Target, MPN domain-containing protein from Gammaproteobacteria: MNLLRPRIALLEYEVFMVVFLDSQHKVIAIEEMFRGSISSASVYPREVAKAVLMHNAVAVIFAHNHPSGQTDPSLADKDITHALMNALSLFDVRVLDHFIFGAGPTVSMAERGML
Starting design, a nanobody, with both chains numbered sequentially: QVQLQESGGGLVQAGGSLRLSCAASGSISTILLMGWYRQAPGKEREFVAGILYGGSTNYADSVKGRFTISRDNAKNTVYLQMNSLKPEDTAVYYCAVLAIIERRGPGGGFSIEQYWGQGTQVTVSS

This is the structural model for those sequences.
Amino acid sequence: MNLLRPRIALLEYEVFMVVFLDSQHKVIAIEEMFRGSISSASVYPREVAKAVLMHNAVAVIFAHNHPSGQTDPSLADKDITHALMNALSLFDVRVLDHFIFGAGPTVSMAERGML
Amino acid sequence: QVQLQESGGGLVQAGGSLRLSCAASGSISTILLMGWYRQAPGKEREFVAGILYGGSTNYADSVKGRFTISRDNAKNTVYLQMNSLKPEDTAVYYCAVLAIIERRGPGGGFSIEQYWGQGTQVTVSS
Repeated sequence: MNLLRPRIALLEYEVFMVVFLDSQHKVIAIEEMFRGSISSASVYPREVAKAVLMHNAVAVIFAHNHPSGQTDPSLADKDITHALMNALSLFDVRVLDHFIFGAGPTVSMAERGML
Repeated sequence: QVQLQESGGGLVQAGGSLRLSCAASGSISTILLMGWYRQAPGKEREFVAGILYGGSTNYADSVKGRFTISRDNAKNTVYLQMNSLKPEDTAVYYCAVLAIIERRGPGGGFSIEQYWGQGTQVTVSS
């Protein structure tokens, strides 16, 4: 069964996407904010915060892929997620989840208790 | 929930062109990634092309320079322009999407879900 599922999430590089939500959890915008290796050195909370304020978002969802297809969150994924949560909390903007997608099942960091 | 409808397949001579379309209906504001996959007889389904909401694209090496993927976010439709078709492009072409779905009920939350079309046949004659 899983062998027949598409590998939709396979990209040749990592892409970090932000889904911006209003107070009713409707999608306002989706932006590809960063490319390449996802880490605290490559994902800038300042730029995410600027985009949040520009869109008047009250909540966000993060999503990124692993080119390898593996979807287990790395330590870097956890670190950047927490850094972004801390930065956005200053504006009362909630991070609702961080999804990691690839060839295997999509992982929700919220469901794994990592937020 | 998202439903997908492909169109545009058919029979074409080698060197010809076809344009595939796939329209998604349902929760249309939450589609992150749309793409095309294909399966030839006796082979496994393979990735052809994908496009993110923001327009970033990815192609299989076998189709680079010949196929172009695009999307219309307002219509939740993805297109595959297939030029310079070869007999080895003969396959059933499947549209696929990756969408964020808001869960209803206690606890709430979100999930990412995959949806597949039923496929459209492309046959390239020599």

Every structure and every effect described here comes from a structure prediction model and its scoring of the interface; no experiment has confirmed any of them.

## Round 1: L52R + Y53W

L52R + Y53W, two neighboring mutations in CDR2, is predicted to be harmful. In the starting design, L52 lies against L11, V15, M17 and E32 of the target, while Y53 covers target I30. R52 forms a salt bridge with target E32 and still touches L11, but it gives up V15 and M17. W53 stays on I30 and adds a side-chain hydrogen bond to that residue's backbone. Elsewhere, binder S56 loses its hydrogen bond to target R35. A likely reason is that the new salt bridge does not repay the lost nonpolar contact. The starting design remains the best design so far.

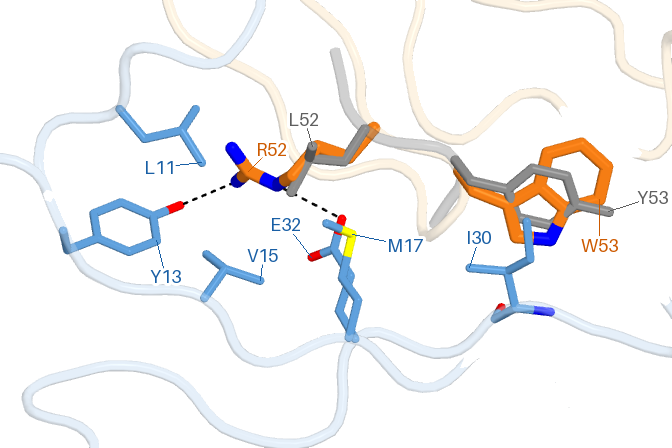
L52R and Y53W in close-up, old side chains gray and new ones orange, with target residues L11, Y13, V15, M17, I30 and E32 in blue. Each close-up shows one of several predicted models, with close polar atoms joined by dashes; the discussion ignores those that don't recur across predictions.

## Round 2: R103E + F110Y

Both mutations fall in CDR3, and R103E + F110Y is predicted to be harmful. R103 forms a salt bridge with target E111. F110 is buried among L21, H25, I61, L96 and F99 of the target. The model does not place the variant reliably, so its new contacts cannot be read. Still, E103 would bring a negative charge toward the negative E111, which probably contributes. The effect of F110Y cannot be separated here, and the starting design is kept.

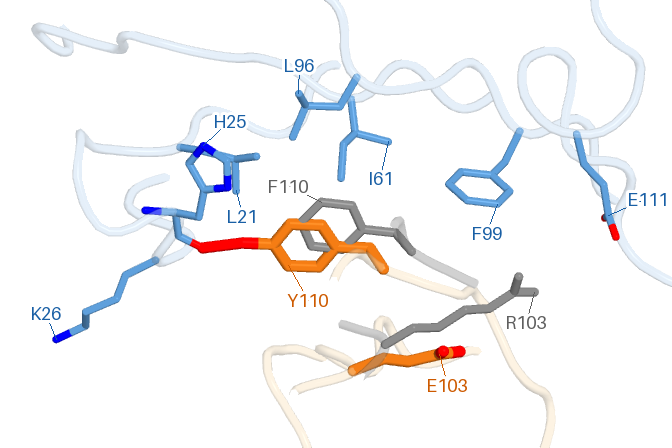
R103E and F110Y in close-up, with target residues L21, H25, K26, I61, L96, F99 and E111.

## Round 3: L33Y + F110Y

L33Y in CDR1, together with F110Y in CDR3, is predicted to be harmful. L33 touches target I8, and F110 fills the same nonpolar surroundings as before. Once again the variant's pose is too uncertain to compare contact by contact. Tyrosine adds a polar hydroxyl to the phenylalanine ring, which may suit the surroundings of F110 poorly, but this round cannot say which mutation is responsible. The best design so far does not change.

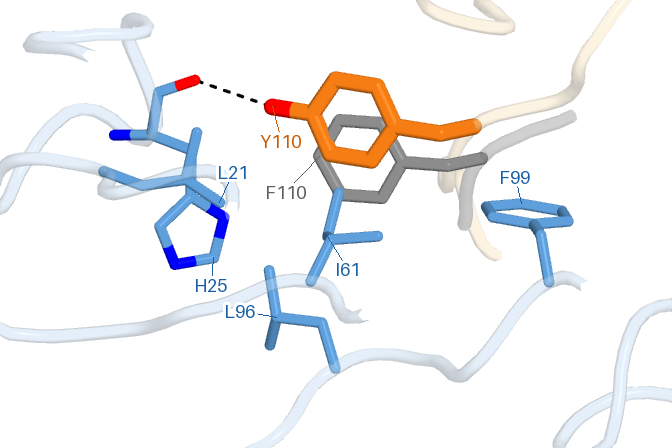
F110Y in close-up, with target residues L21, H25, I61, L96 and F99.

## Round 4: N58D + F110Q

N58D in CDR2 plus F110Q in CDR3 is predicted to be strongly harmful. The side chain of N58 hydrogen-bonds to the backbone of target L10 and rests on L11. F110 provides an aromatic ring to L21, H25, I61, L96 and F99. The model gives no dependable placement for either replacement. Q110 is polar and lacks the ring, a plausible reason for a loss in such nonpolar surroundings, although D58 may share the blame. The starting design carries on.

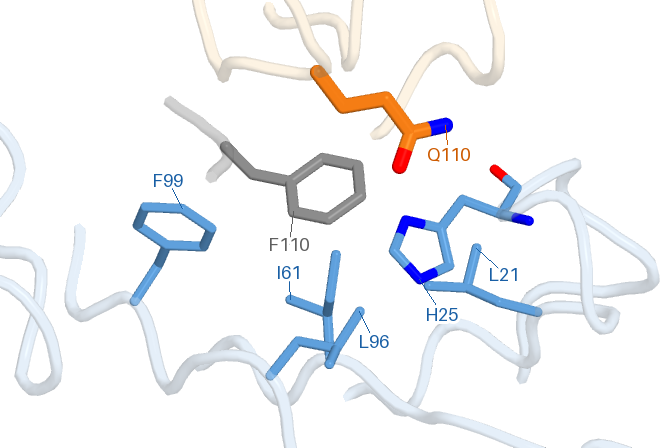
F110Q laid onto the earlier design's pose, with target residues L21, H25, I61, L96 and F99.

## Round 5: N58D + S111W

N58D returns, now alongside S111W in CDR3, and the pair is predicted to be strongly harmful. N58 has the L10 and L11 contacts described above, whereas S111 only grazes target F99. The variant's position is not predicted with confidence. D58 would put a negative charge close to target E12, next in sequence to L11, so repulsion is a reasonable suspicion. The bulky W111 could matter as well. Neither mutation is carried forward.

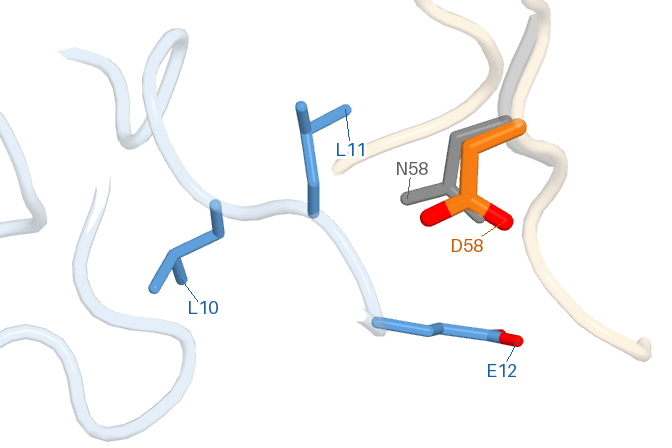
N58D laid onto the earlier design's pose, with target residues L10, L11 and E12.

## Round 6: S56N + N58D

S56N + N58D, both in CDR2, is predicted to be harmful. S56 hydrogen-bonds to target E32 and R35, and N58 holds the backbone of L10. With no trustworthy pose for the variant, the fate of those bonds is unknown. The added negative charge of D58 near target E12 remains the simplest suspect, but S56N is not tested apart from it. The best design so far is still the starting one.

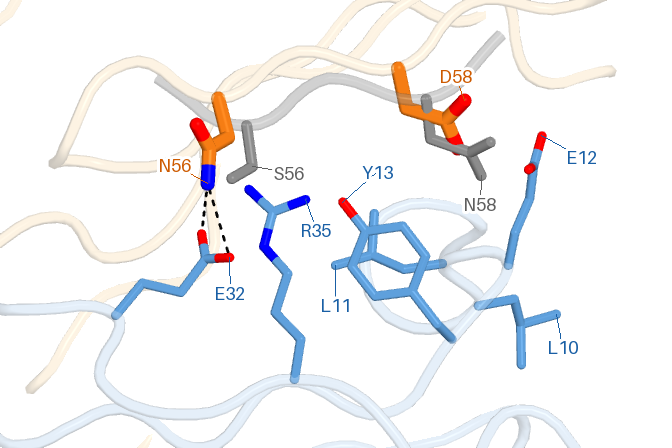
S56N and N58D in close-up, with target residues L10, L11, E12, Y13, E32 and R35.

## Round 7: L52I + G54P

Also in CDR2, L52I + G54P is predicted to be harmful. L52 covers L11, V15, M17 and E32 of the target; G54 merely skims E32. Isoleucine is as nonpolar as leucine, so polarity is not the issue at position 52. Proline is far more rigid than glycine and may disturb the loop, but the model's placement is too unsure to show this. Both mutations are dropped.

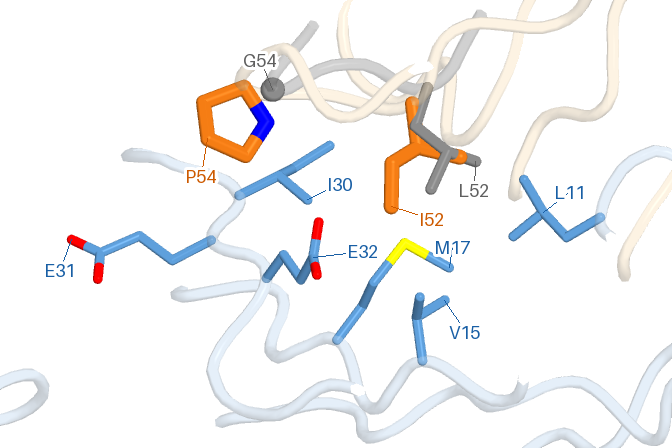
L52I and G54P in close-up, with target residues L11, V15, M17, I30, E31 and E32.

## Round 8: L32Y + Y59R

L32Y in CDR1, combined with Y59R in CDR2, is predicted to be strongly harmful. L32 nestles against target M17 and I30, while Y59 has only a marginal contact with target E12. On charge alone, R59 should suit E12, so the larger, more polar Y32 is the likelier problem. That remains a guess, since the variant has no reliable pose. The starting design stays in place.

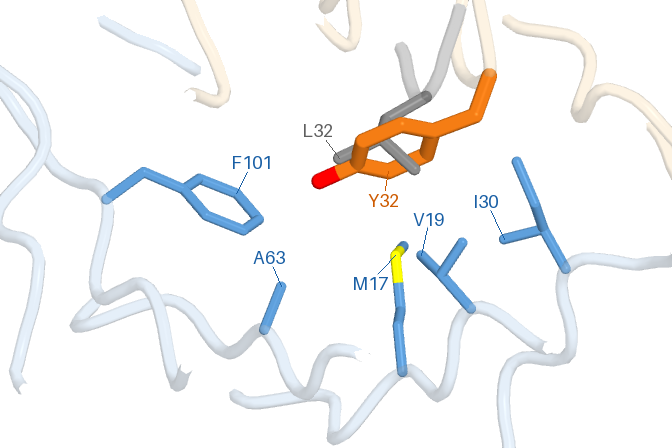
L32Y in close-up, with target residues M17, V19, I30, A63 and F101.

## Round 9: G55R + F110Y

G55R in CDR2 with F110Y in CDR3 is predicted to be harmful. This time the new contacts can be read. R55 has the same glancing contact with target E32 as G55 and forms no salt bridge. Y110 keeps I61, L96 and F99 but loses L21 and H25, and binder L32 lets go of I30. The extra hydroxyl may fit less well than the plain ring of F110. The best design so far is unchanged.

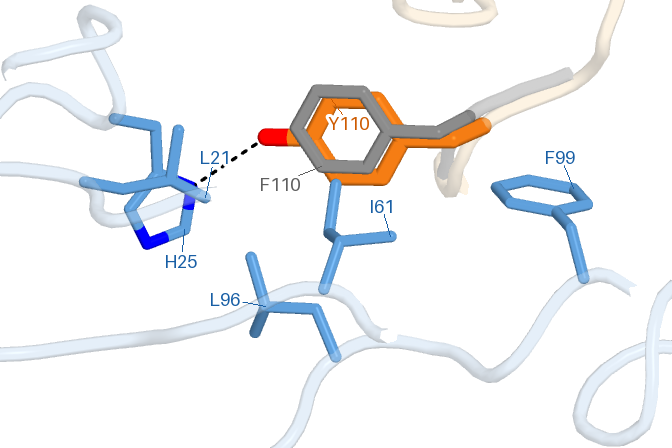
F110Y in close-up, with target residues L21, H25, I61, L96 and F99.

## Round 10: L33Y + S111K

L33Y in CDR1 plus S111K in CDR3 is predicted to be helpful. Y33 touches target I8 just as L33 did, and K111 grazes F99 just as S111 did. Other contacts are actually lost: L32 with I30, Y37 with I8, and F110 with F99. The listed contacts therefore do not explain the gain, and the two mutations cannot be credited separately. L33Y was part of a losing pair in round 3, so its partner matters. Both are carried forward in the new best design so far.

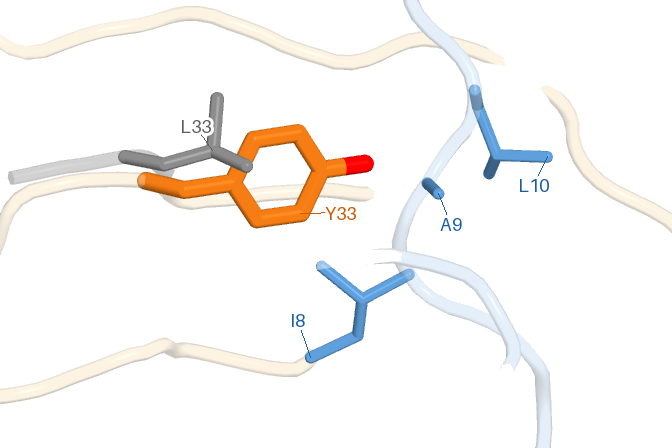
L33Y in close-up, with target residues I8, A9 and L10.

## Round 11: L52I + I112E

L52I in CDR2 and I112E in CDR3 together are predicted to be strongly harmful. In the current design, L52 reaches L11, V15, M17, E32 and F101 of the target; I52 keeps the first three and loses E32 and F101. E112 still lies on F99 and T106 and gains a hydrogen bond to T106. Binder K64 also gains a salt bridge with target E12, while Y37 loses R7. A charged group against the aromatic F99 is a plausible cost that these polar gains do not cover. The design from round 10 is kept.

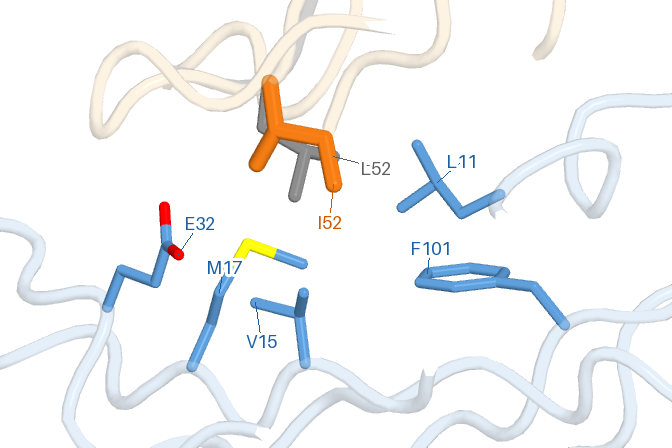
L52I in close-up, with target residues L11, V15, M17, E32 and F101.

## Round 12: G55L + E102H

G55L in CDR2 with E102H in CDR3 is predicted to be harmful. The direct contacts hardly move: position 55 still skims target E32, and position 102 still skims target H25. R103 even gains contact with E111. One possible reason is that E102 offers a negative charge near H25, which histidine gives up. The contacts alone do not settle it, and neither mutation is retained.

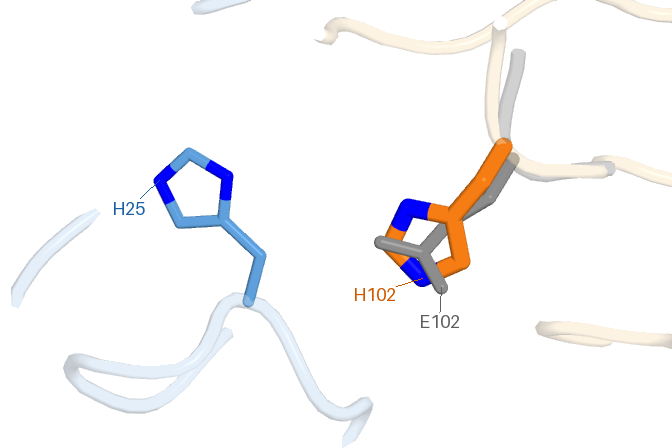
E102H in close-up, with target residue H25.

## Round 13: I100L + I112V

I100L + I112V, two conservative mutations in CDR3, is predicted to be helpful. L100 keeps the contacts of I100 with target I61 and F99, and V112 keeps those of I112 with F99 and T106. Around them, Y37 regains I8 but loses P6, and the backbone of S56 forms a hydrogen bond to target E32. Both positions stay nonpolar, which fits their neighbors, and small adjustments in shape may account for the gain. Both mutations join the best design so far.

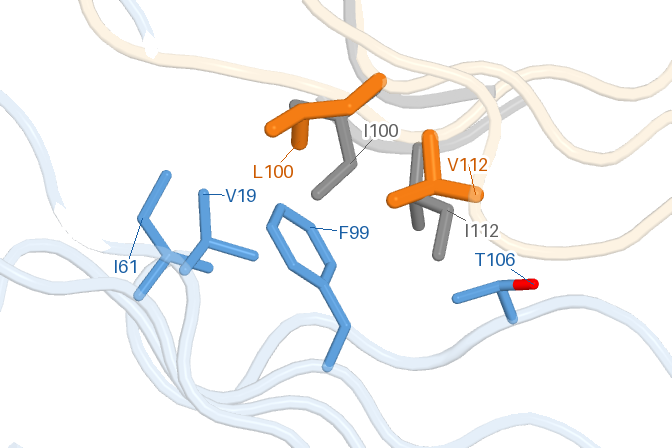
I100L and I112V in close-up, with target residues V19, I61, F99 and T106.

## Round 14: T30M + E102A

T30M in CDR1 plus E102A in CDR3 is predicted to be harmful. M30 remains on target I30, as T30 was. A102 loses even the slight contact that E102 had with target H25. Removing the negative charge near H25 may be part of the cost, in keeping with round 12, though T30M is not ruled out. The design from round 13 remains the best so far.

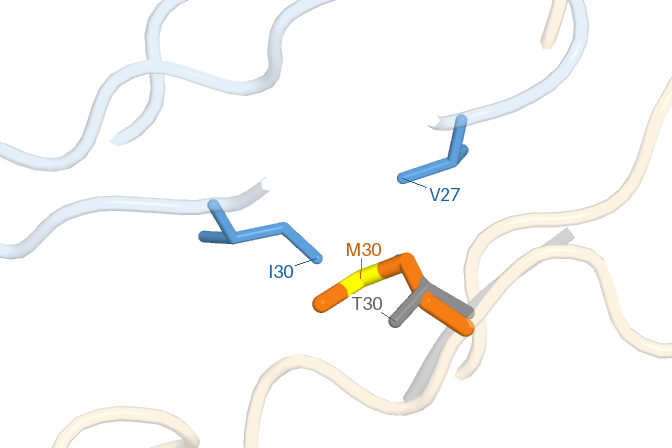
T30M in close-up, with target residues V27 and I30.

## Round 15: S29Q + L52N

S29Q in CDR1 with L52N in CDR2 is predicted to be helpful. Q29 grazes H25 and K26 as well as V27, the only one S29 met. L52 leaves L11, V15, M17 and F101; in its place, N52 rests on target E32 and hydrogen-bonds to it. The whole pose shifts: L32 regains I30, Y33 trades I8 for L11, and the side chain of Y37 bonds to the backbone of L10. The backbones of G54 and S56 lose their hydrogen bonds to E32. A polar, uncharged side chain suits E32, but the shift and S29Q may matter as much. Both mutations are carried forward.

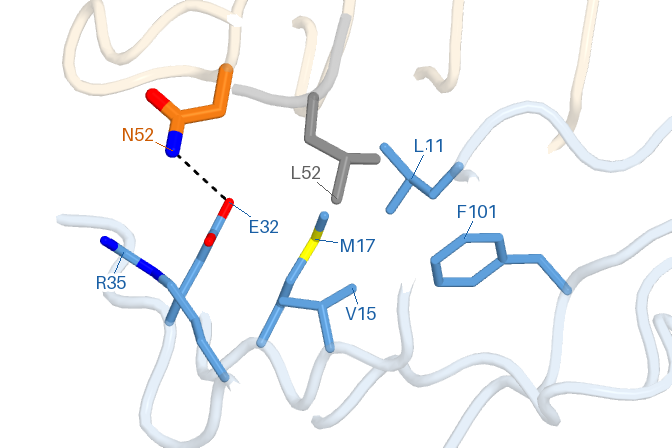
L52N in close-up, with target residues L11, V15, M17, E32, R35 and F101.

## Round 16: Y53E + F110Y

Y53E in CDR2 together with F110Y in CDR3 is predicted to be strongly harmful. Y53 covers target I30, and F110 now sits among H25, I61 and L96. The variant cannot be placed with confidence. E53 would replace an aromatic ring with a negative charge beside a nonpolar isoleucine, a likely source of much of the loss. The best design so far is still that of round 15.

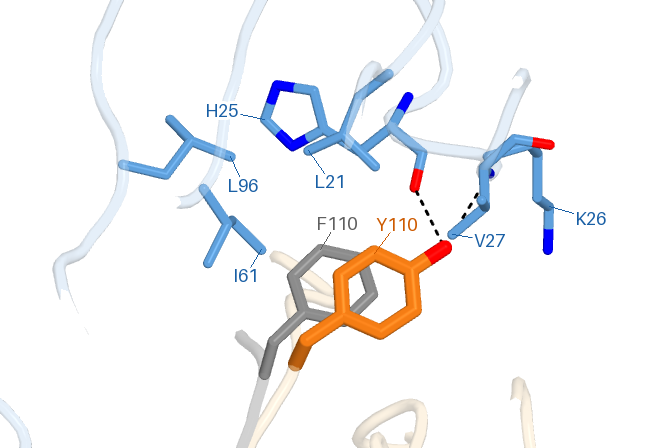
F110Y in close-up, with target residues L21, H25, K26, V27, I61 and L96.

## Round 17: L32P + N58T

L32P in CDR1 and N58T in CDR2 are together predicted to be harmful. P32 keeps both of L32's contacts, target M17 and I30. T58 still grazes Y13 but no longer E12. T30, L100 and R103 gain contact with V27, I61 and E111, while F47 leaves E12. On balance these contacts do not explain the result; proline's rigidity in the loop is one possibility. The mutations are set aside.

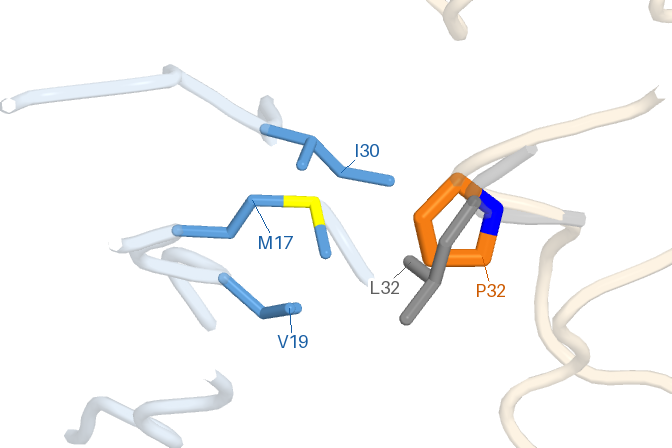
L32P in close-up, with target residues M17, V19 and I30.

## Round 18: Y33W + K111T

Y33W in CDR1 plus K111T in CDR3 is predicted to be harmful. W33 covers L10 and L11 exactly as Y33 does, and T111 makes firmer contact with target F99 than K111. T30 gains V27, but F110 loses L96. Tryptophan lacks tyrosine's hydroxyl and threonine lacks lysine's charge, and either change could matter; the contacts do not decide between them. The design from round 15 is kept.

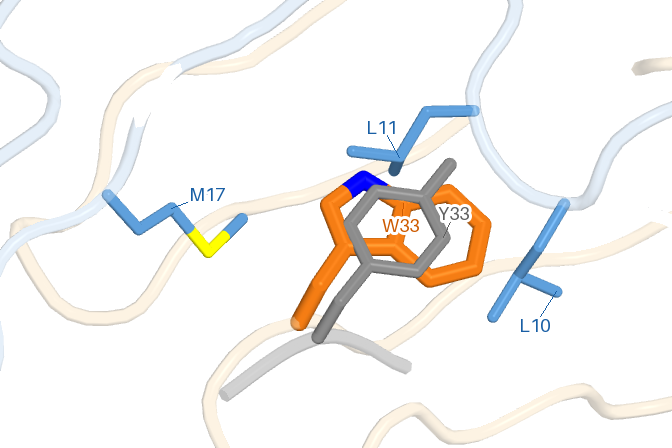
Y33W in close-up, with target residues L10, L11 and M17.

## The final design

The overall best is the design from round 15, which carries S29Q, L33Y, L52N, I100L, S111K and I112V. It is predicted to be far better than the starting design, and its modelled interface is confident.

Final design: QVQLQESGGGLVQAGGSLRLSCAASGSIQTILYMGWYRQAPGKEREFVAGINYGGSTNYADSVKGRFTISRDNAKNTVYLQMNSLKPEDTAVYYCAVLALIERRGPGGGFKVEQYWGQGTQVTVSS

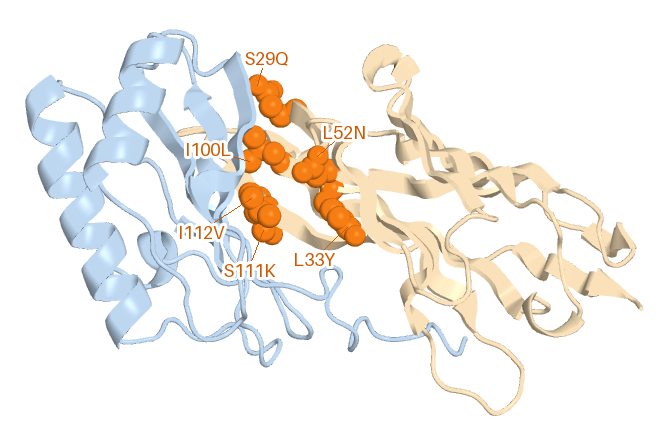
The whole final complex, with the target in pale blue, the binder in pale orange, and the side chains that differ from the start as orange spheres.

## What this target wants from a binder

The predictions favor a largely nonpolar and aromatic surface, with a few polar groups matched to the target's acidic residues. Most mutations were tested in pairs, so these lessons describe tendencies.

Position 110 is the clearest anchor. Phenylalanine sits among target H25, I61 and L96; tyrosine appears in four losing pairs and glutamine in one. Leucine at 32 suits M17 and I30, where tyrosine and proline both came with losses. Tyrosine at 53 suits I30, and neither tryptophan nor glutamate improved on it. At 33, tyrosine covers L10 and L11 in the final design, and tryptophan gave no benefit. Positions 100 and 112 favor modest nonpolar side chains, leucine and valine, near I61 and F99; glutamate at 112 was part of a strongly harmful pair.

Charge needs care. Arginine at 103 matches target E111, and reversing it to glutamate is a poor bet. At 52, asparagine meets E32 in the final design, whereas arginine lost despite its salt bridge and isoleucine lost twice. At 58, asparagine is preferred: aspartate, close to E12, appears in three losing pairs, and threonine in one. Glutamate at 102, near H25, and lysine at 111, near F99, are also worth keeping, though their contacts are slight and the reasons uncertain.

What the predictions advise against is added negative charge near E12 or E111, polar replacements for the ring at 110, and changes to the glycines at 54 and 55, which never came with a gain.